Side-chain requirements for a minibinder against a Microviridae nonstructural protein

A binder for this site must cover nonpolar side chains that lie among charged groups and exposed backbone, and any polar group it buries needs a partner to replace the water displaced. The target is a nonstructural protein from unclassified Microviridae, possibly a single domain of it, and the binder is a 93-residue minibinder that engages it mainly through its third and fourth helices.

Target sequence: MKLSIFVVKDRATDVFGQPMFLVSSGQAVRSFTDEINRQAEDNQLYRHPDDFDLYELGEFENEEGSFTTFAPRLVTRGKDVSLTFIGKN

Starting binder sequence: SKETERILRRGEGINSTGREIVRLLREVIRALPGADVEGSKKIFAQLKDILQKTMKLLRAAPDKDVEAILELMKLIRSLMEQAHAREKALEAQ

Computed backbone of the complex, before any changes:
């Protein structure tokens, strides 16, 4: 079975977060969108959605124990899935 | 534009909710260039409602439709920014 590998990049620090191993991009997108819109003071994705973007890095095949990776592929911008974000300028 | 039309046609192909979202977006696209300050504020609010509908579509969508829905959301986001910018430009007069 193949699992896709997703990360959230913090554009302010230029650092990728911990990888997520999910069966579909739909799962990743829904989870990311929910977090971007979860109102909480300690939730940096909600507070600064323009700083966080969702990327796909590759796949993990669990029967062979193997990774296939590629250059990070932008899936969606945090600002593009935010209900409350208003752009600068 | 050609890119905007491509996104809208792809959205129409998703299901009846996608067709409704596209219909509402076409109305907004037609109205925005001539809007005054109050019209621009109303269009922004309409776009926020459309974005909420599109998020609900995303939650229910099969994987094959996710890319098309994300393109719709990006278009909605761009239109919200245009409506906001228009409001501010008109207020600065």
């Amino acid at each position: 079975m193949k699992l896709s590998i997703f990360v959230v990049k913090d554009r302010a620090t230029d650092v990728f977060g911990q990888p997520m191993f999910l069966v579909s991009s739909g799962q990743a997108v829904r989870s990311f969108t929910d977090e971007i819109n979860r109102q909480a003071e300690d939730n940096q994705l909600y507070r600064h959605p323009d700083d966080f973007d969702l990327y796909e890095l590759g796949e993990f095949e669990n029967e062979e124990g193997s990774f296939t990776t590629f250059a990070p592929r932008l899936v969606t911008r945090g600002k593009d899935v935010s209900l409350t974000f208003i752009g600068k300028n | 534009s050609k890119e905007t039309e491509r996104i809208l046609r792809r959205g129409e192909g998703i299901n009846s909710t996608g067709r409704e979202i596209v219909r509402l977006l076409r109305e907004v696209i037609r109205a925005l260039p001539g809007a005054d300050v109050e019209g621009s504020k109303k269009i922004f609010a309409q776009l926020k409602d459309i974005l909420q509908k599109t998020m609900k579509l995303l939650r229910a969508a099969p994987d094959k439709d996710v890319e098309a829905i994300l393109e719709l959301m990006k278009l909605i986001r761009s239109l919200m920014e245009q409506a906001h910018a228009r409001e501010k430009a008109l207020e600065a007069q």

All structures and binding outcomes here are predictions from a modelled interface, not measurements. Each round places one mutation in the reference, the best binder so far, and compares the variant with it.

1. The binder with p.Arg59Tyr is a stronger predicted hit than the starting reference. In helix 3, arginine forms a salt bridge with target Asp34. Tyrosine instead lies against target Arg30, Thr33 and Asp34, and hydrogen-bonds to both the side chain and backbone of Asp34. The ring probably adds buried surface while its hydroxyl still satisfies the carboxylate. The mutation is carried forward.

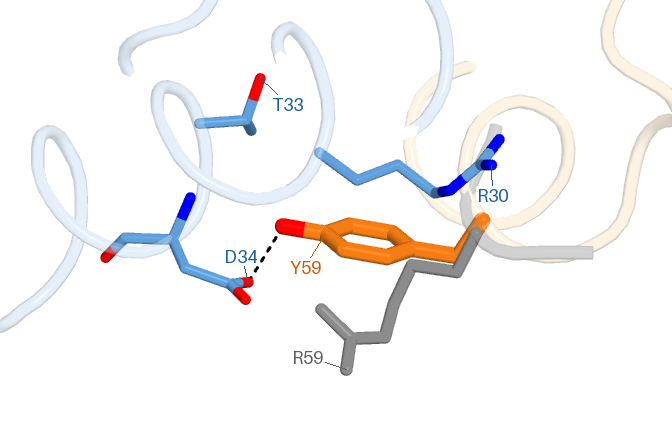
Binder p.Arg59Tyr beside target Arg30, Thr33 and Asp34, with the old side chain in gray, the new in orange and target residues in blue. Only one of the repeated predictions is pictured each time, with dashes for its possible hydrogen bonds; a bond that most other predictions lack is treated as absent in the text.

2. I would call p.Leu70Met a predicted loser for binding the target. Either residue at this helix 4 position rests on target Val29 and Thr76, but contacts shift elsewhere, and binder Tyr59 loses its bond to the target Asp34 backbone. Branched leucine may seat the helix better than flexible methionine, and it stays.

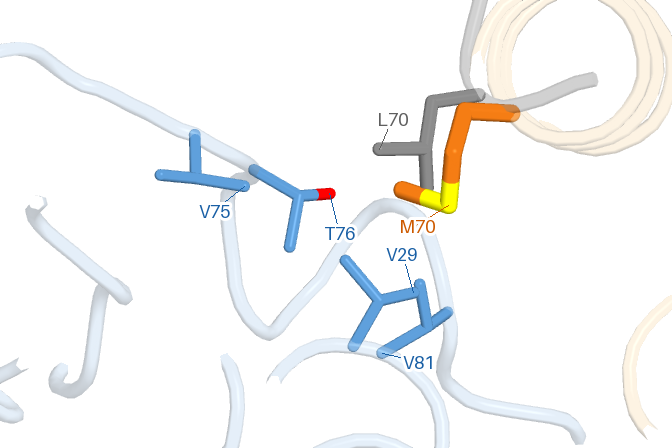
Binder p.Leu70Met with target Val29, Val75, Thr76 and Val81.

3. When p.Asp63Gln is introduced, the modelled complex is about as tight as before. Aspartate in helix 4 hydrogen-bonds to target Ser24 and pairs with target Arg30. Glutamine gives up the salt bridge but bonds to the target at Ser24, Ser25 and the Gly26 backbone, which plausibly compensates. The reference is unchanged.

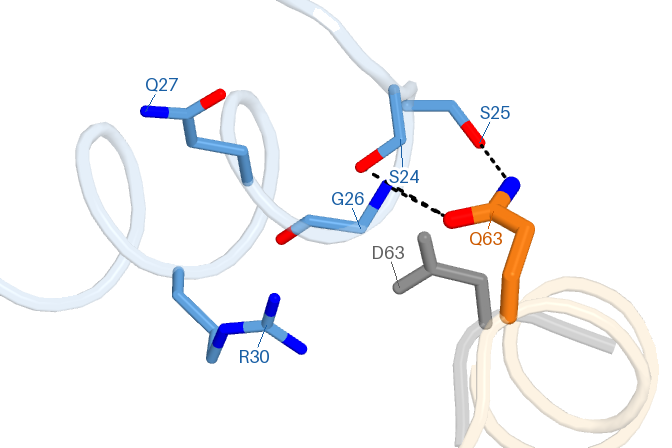
Binder p.Asp63Gln with target Ser24, Ser25, Gly26 and Arg30.

4. The binder with p.Arg77Asn is predicted to be comparable to the reference. From helix 4, arginine bonds to the target backbone at Lys79, Ser82 and Phe85 and lies against Asp80 and Phe85. Asparagine keeps only the Lys79 bond, but joins binder Phe44 and Met80 in new contact with target Ile86. This packing may offset the lost bonds; arginine is retained.

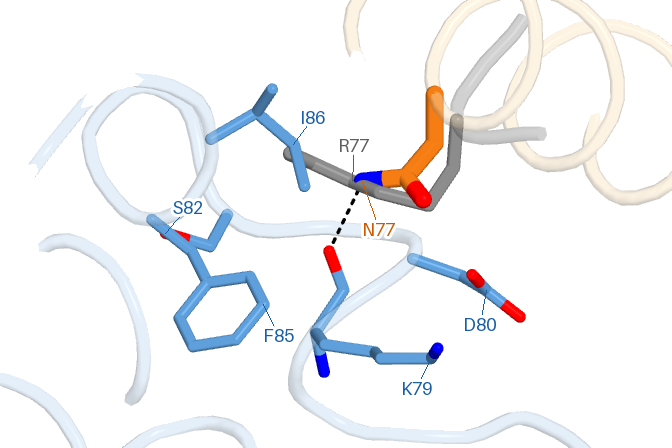
Binder p.Arg77Asn with target Lys79, Asp80, Ser82, Phe85 and Ile86.

5. I would call p.Lys48Leu neutral for predicted binding. Both side chains at this helix 3 position only graze target Leu83, so the added hydrophobicity apparently finds little to bury. Lysine stays.

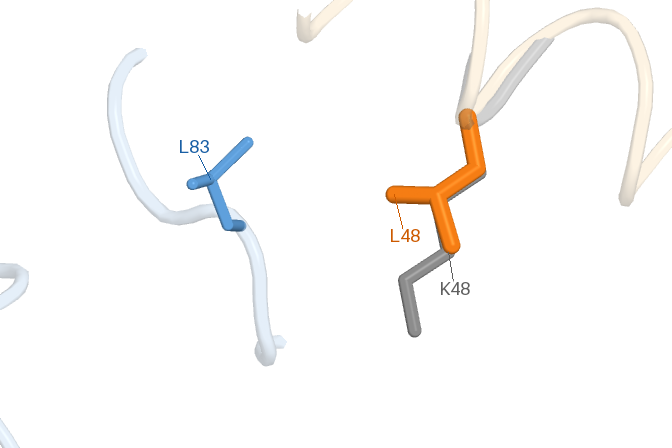
Binder p.Lys48Leu with target Leu83.

6. When p.Ala61Val is introduced, the computed complex is weaker. Alanine, in the loop between helices 3 and 4, scarcely reaches target Arg30. Valine gains a bond to that residue through its own backbone, but other contacts go, including the bond from binder Tyr59 to the target Asp34 backbone and the salt bridge from binder Glu81 to target Lys79. A branched residue may shift the flanking helices, and alanine is kept.

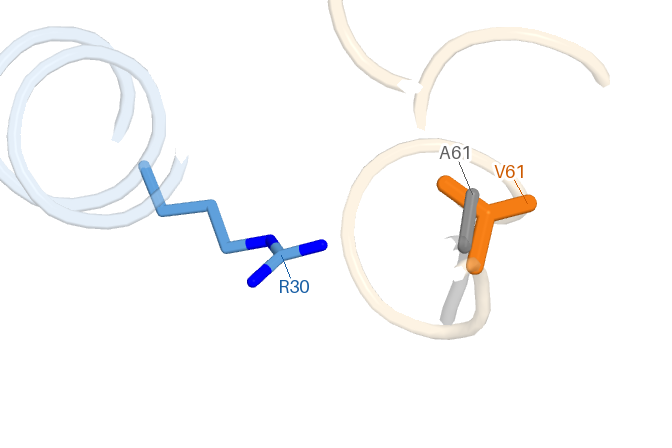
Binder p.Ala61Val with target Arg30.

7. The binder with p.Lys74Ala is a stronger predicted hit than the reference. Lysine in helix 4 leans on target Asp80 without forming a salt bridge. Alanine makes only marginal contact there, while binder Phe44 regains contact with target Ile86. Removing a long, flexible chain may let the surfaces settle together at lower cost. The mutation joins the reference.

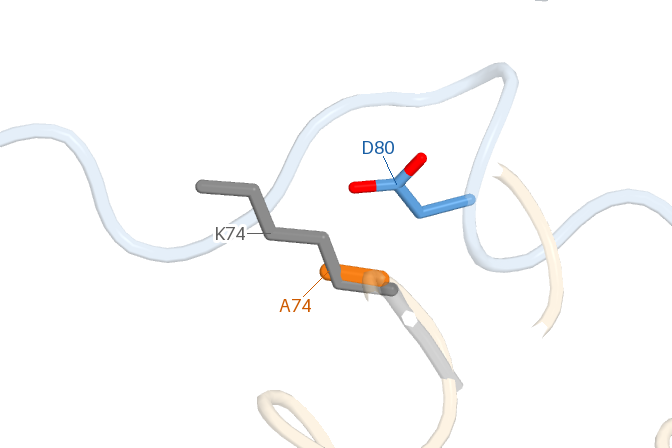
Binder p.Lys74Ala with target Asp80.

8. I would count p.Glu81Gln as a loss for predicted binding. Glutamate in helix 4 forms a salt bridge with target Lys79, whereas glutamine merely brushes target Lys79, Phe85 and Gly87. Binder Phe44 also leaves target Ile86. Because the two side chains are similar in size, the missing charge is the likely cause. Glutamate stays.

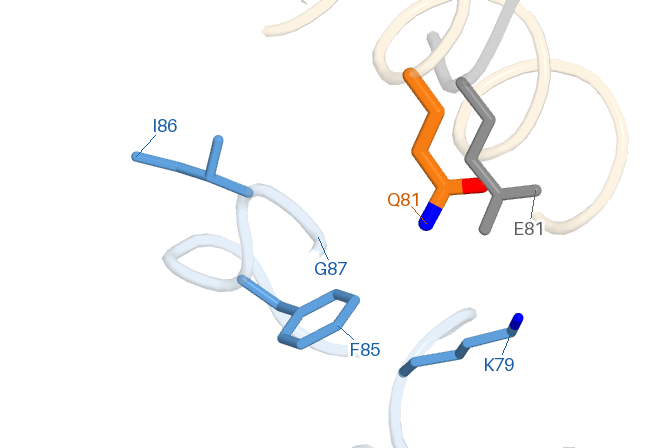
Binder p.Glu81Gln with target Lys79, Phe85, Ile86 and Gly87.

9. With p.Gln52Arg introduced, predicted affinity is essentially no different. Both residues lie against target Leu83 from helix 3, presumably through their methylene groups, and the new charge finds no partner. The reference keeps glutamine.

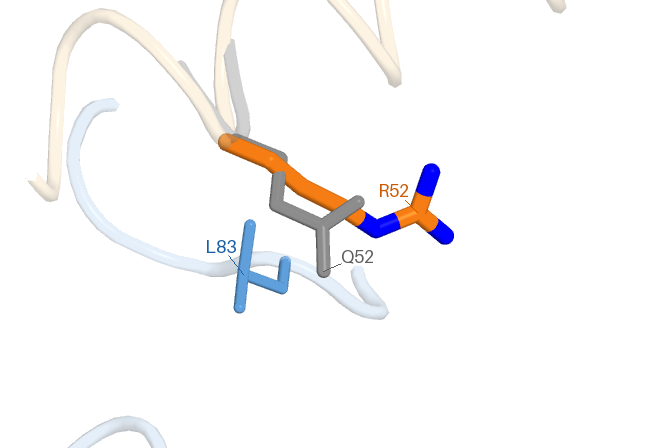
Binder p.Gln52Arg with target Leu83.

10. The binder with p.His84Phe is computed to be a comparable hit to the reference. Histidine in helix 4 contacts target Asn89, and phenylalanine contacts target Ile86 instead. One loop contact seems to be worth about as much as the other, and histidine remains.

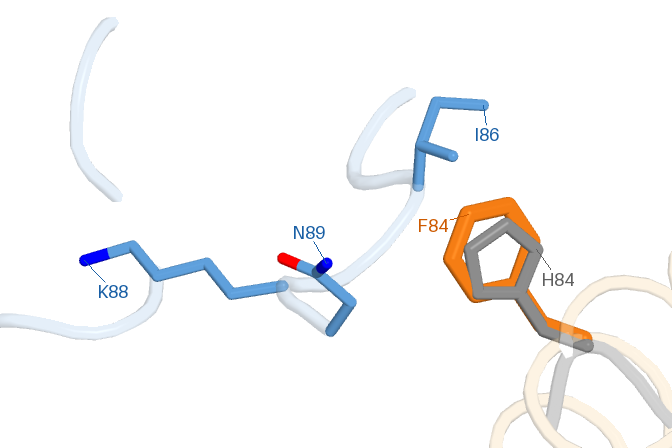
Binder p.His84Phe with target Ile86, Lys88 and Asn89.

11. I would call p.Leu51Gln a predicted winner for binding the target. Leucine in helix 3 sits against target Leu83; glutamine preserves that contact and adds a hydrogen bond to the target Ser82 backbone. Among other rearrangements, binder Lys48 now bonds to the target Leu83 backbone, and binder Phe44 moves from target Ile86 to Phe85. An amide probably suits this loop because it can satisfy exposed peptide groups, which leucine cannot. The mutation is carried forward.

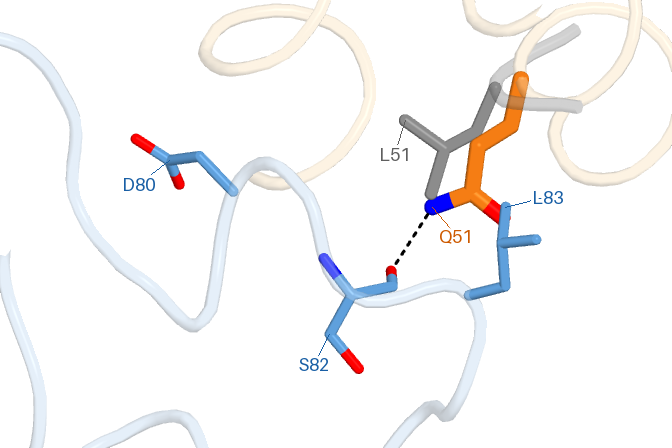
Binder p.Leu51Gln with target Asp80, Ser82 and Leu83.

12. When p.Leu58Tyr is introduced, the modelled complex is far weaker. Leucine in helix 3 contacts target Val29 and bonds through its backbone to target Arg30. Tyrosine touches target Val29, Arg30 and Thr33 and bonds to the backbone of the first two, but binder Tyr59 loses its hold on target Thr33 and the Asp34 backbone. The larger ring appears to gain contacts at its neighbour's expense. Leucine is retained.

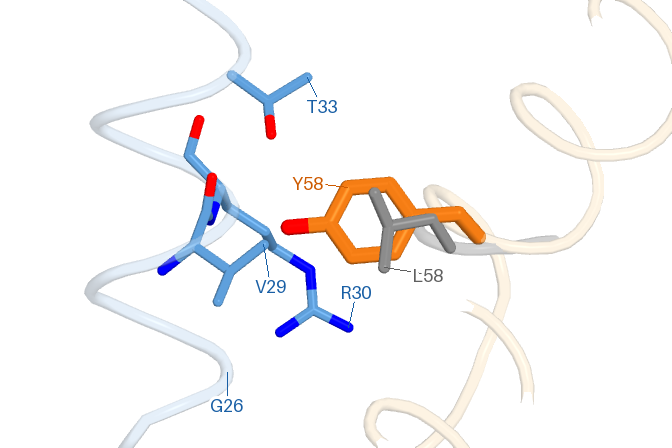
Binder p.Leu58Tyr with target Gly26, Val29, Arg30 and Thr33.

13. The binder with p.Asp63His is a weaker predicted hit than the reference. Histidine rests on target Ser24 and Ser25 but lacks both the hydrogen bond to Ser24 and the salt bridge to target Arg30. Since glutamine is tolerated without that bridge, the likely fault is losing polar bonds with none to replace them. Aspartate stays.

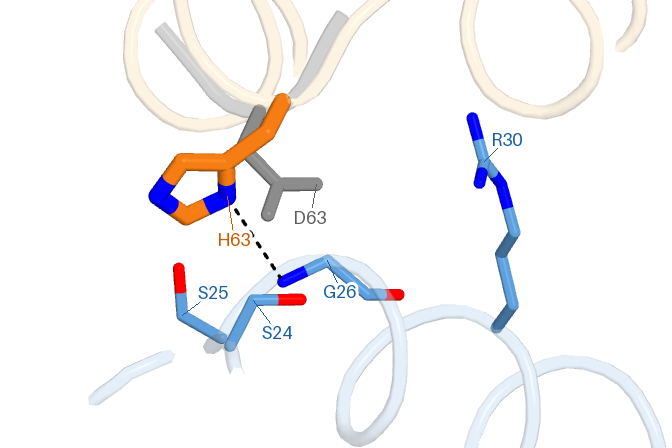
Binder p.Asp63His with target Ser24, Ser25, Gly26 and Arg30.

14. I would call p.Ala74Leu a loser for modelled binding. In the current reference alanine fits against target Asp80, whereas leucine hardly engages target Arg77 or Asp80. Nearby, binder Met73 loses contact with target Asp80, and binder Arg77 its bond to the target Thr84 backbone. With lysine also inferior, the position seems to favor a small residue, and alanine is kept.

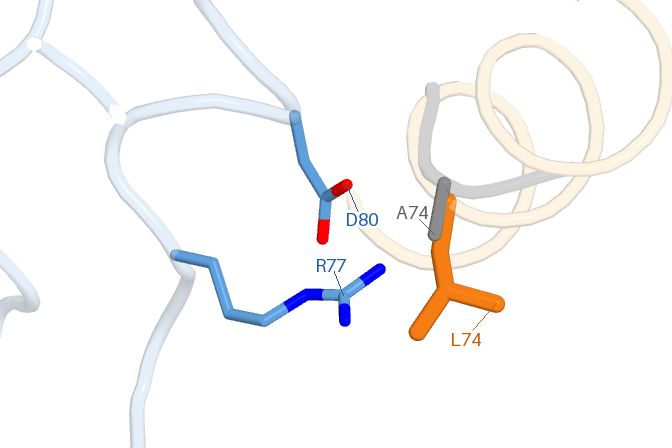
Binder p.Ala74Leu with target Arg77 and Asp80.

15. When p.Arg77Val is introduced, the complex is expected to be about equally tight. The binder's arginine now bonds to the target backbone at Lys79, Ser82 and Thr84. Valine makes none of these bonds but contacts target Asp80 and Ile86, and binder Phe44 and Met80 also move onto Ile86. As with asparagine, packing appears to stand in for hydrogen bonding. The reference is unchanged.

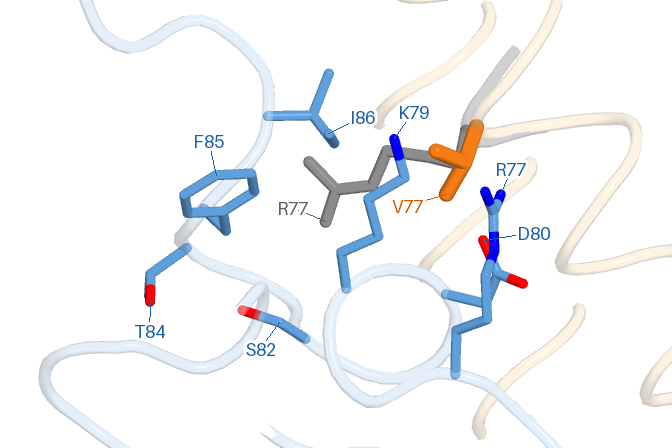
Binder p.Arg77Val with target Lys79, Asp80, Ser82, Thr84, Phe85 and Ile86.

16. The binder with p.Leu58Ala is a far weaker predicted hit than the reference. Alanine loses the packing against target Val29 and only skims target Arg30, while binder Tyr59 again loses its bond to the target Asp34 backbone. Together with the tyrosine result, this suggests a space closely matched to leucine, which stays.

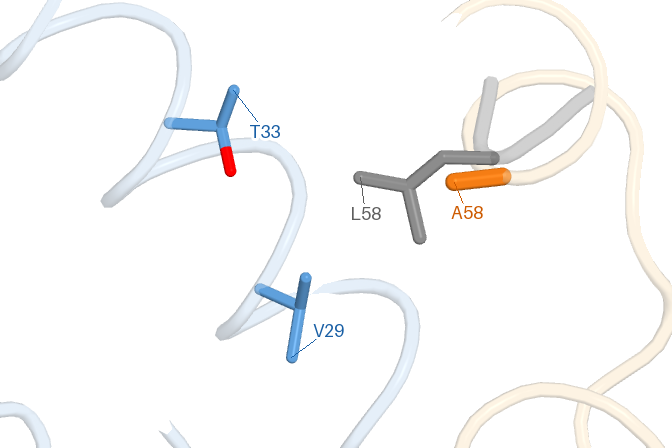
Binder p.Leu58Ala with target Val29 and Thr33.

The best design of the series combines p.Arg59Tyr, p.Lys74Ala and p.Leu51Gln. It is predicted to bind far better than the starting design, and its interface is modelled with confidence.

Final binder sequence: SKETERILRRGEGINSTGREIVRLLREVIRALPGADVEGSKKIFAQLKDIQQKTMKLLYAAPDKDVEAILELMALIRSLMEQAHAREKALEAQ

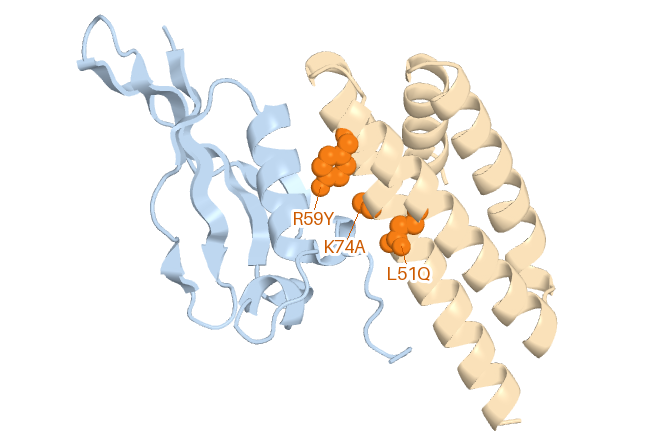
The whole final complex, with the target in pale blue, the binder in pale orange and side chains that differ from the start as orange spheres.

Against the target helix bearing Val29 to Asp34, the predictions favor a medium-sized aliphatic residue, leucine, at binder position 58, and a hydrogen-bonding aromatic, tyrosine, at 59. Leucine at 70 also covers target Val29, and position 63 is best served by a hydrogen-bonding partner for target Ser24, either aspartate or glutamine. Along target Lys79 to Leu83, they favor an amide at binder position 51, a small side chain at 74 and a negative charge at 81. Binder positions 48, 52, 77 and 84 tolerate the substitutions tried.

The predictions argue most strongly against a much larger or smaller residue at binder position 58, and also against valine at 61, histidine at 63, methionine at 70, bulk at 74 and loss of charge at 81. Several of these variants disturb the bond between binder Tyr59 and the target Asp34 backbone, so a new side chain is best judged by the neighbouring contacts it preserves as well as by those it makes.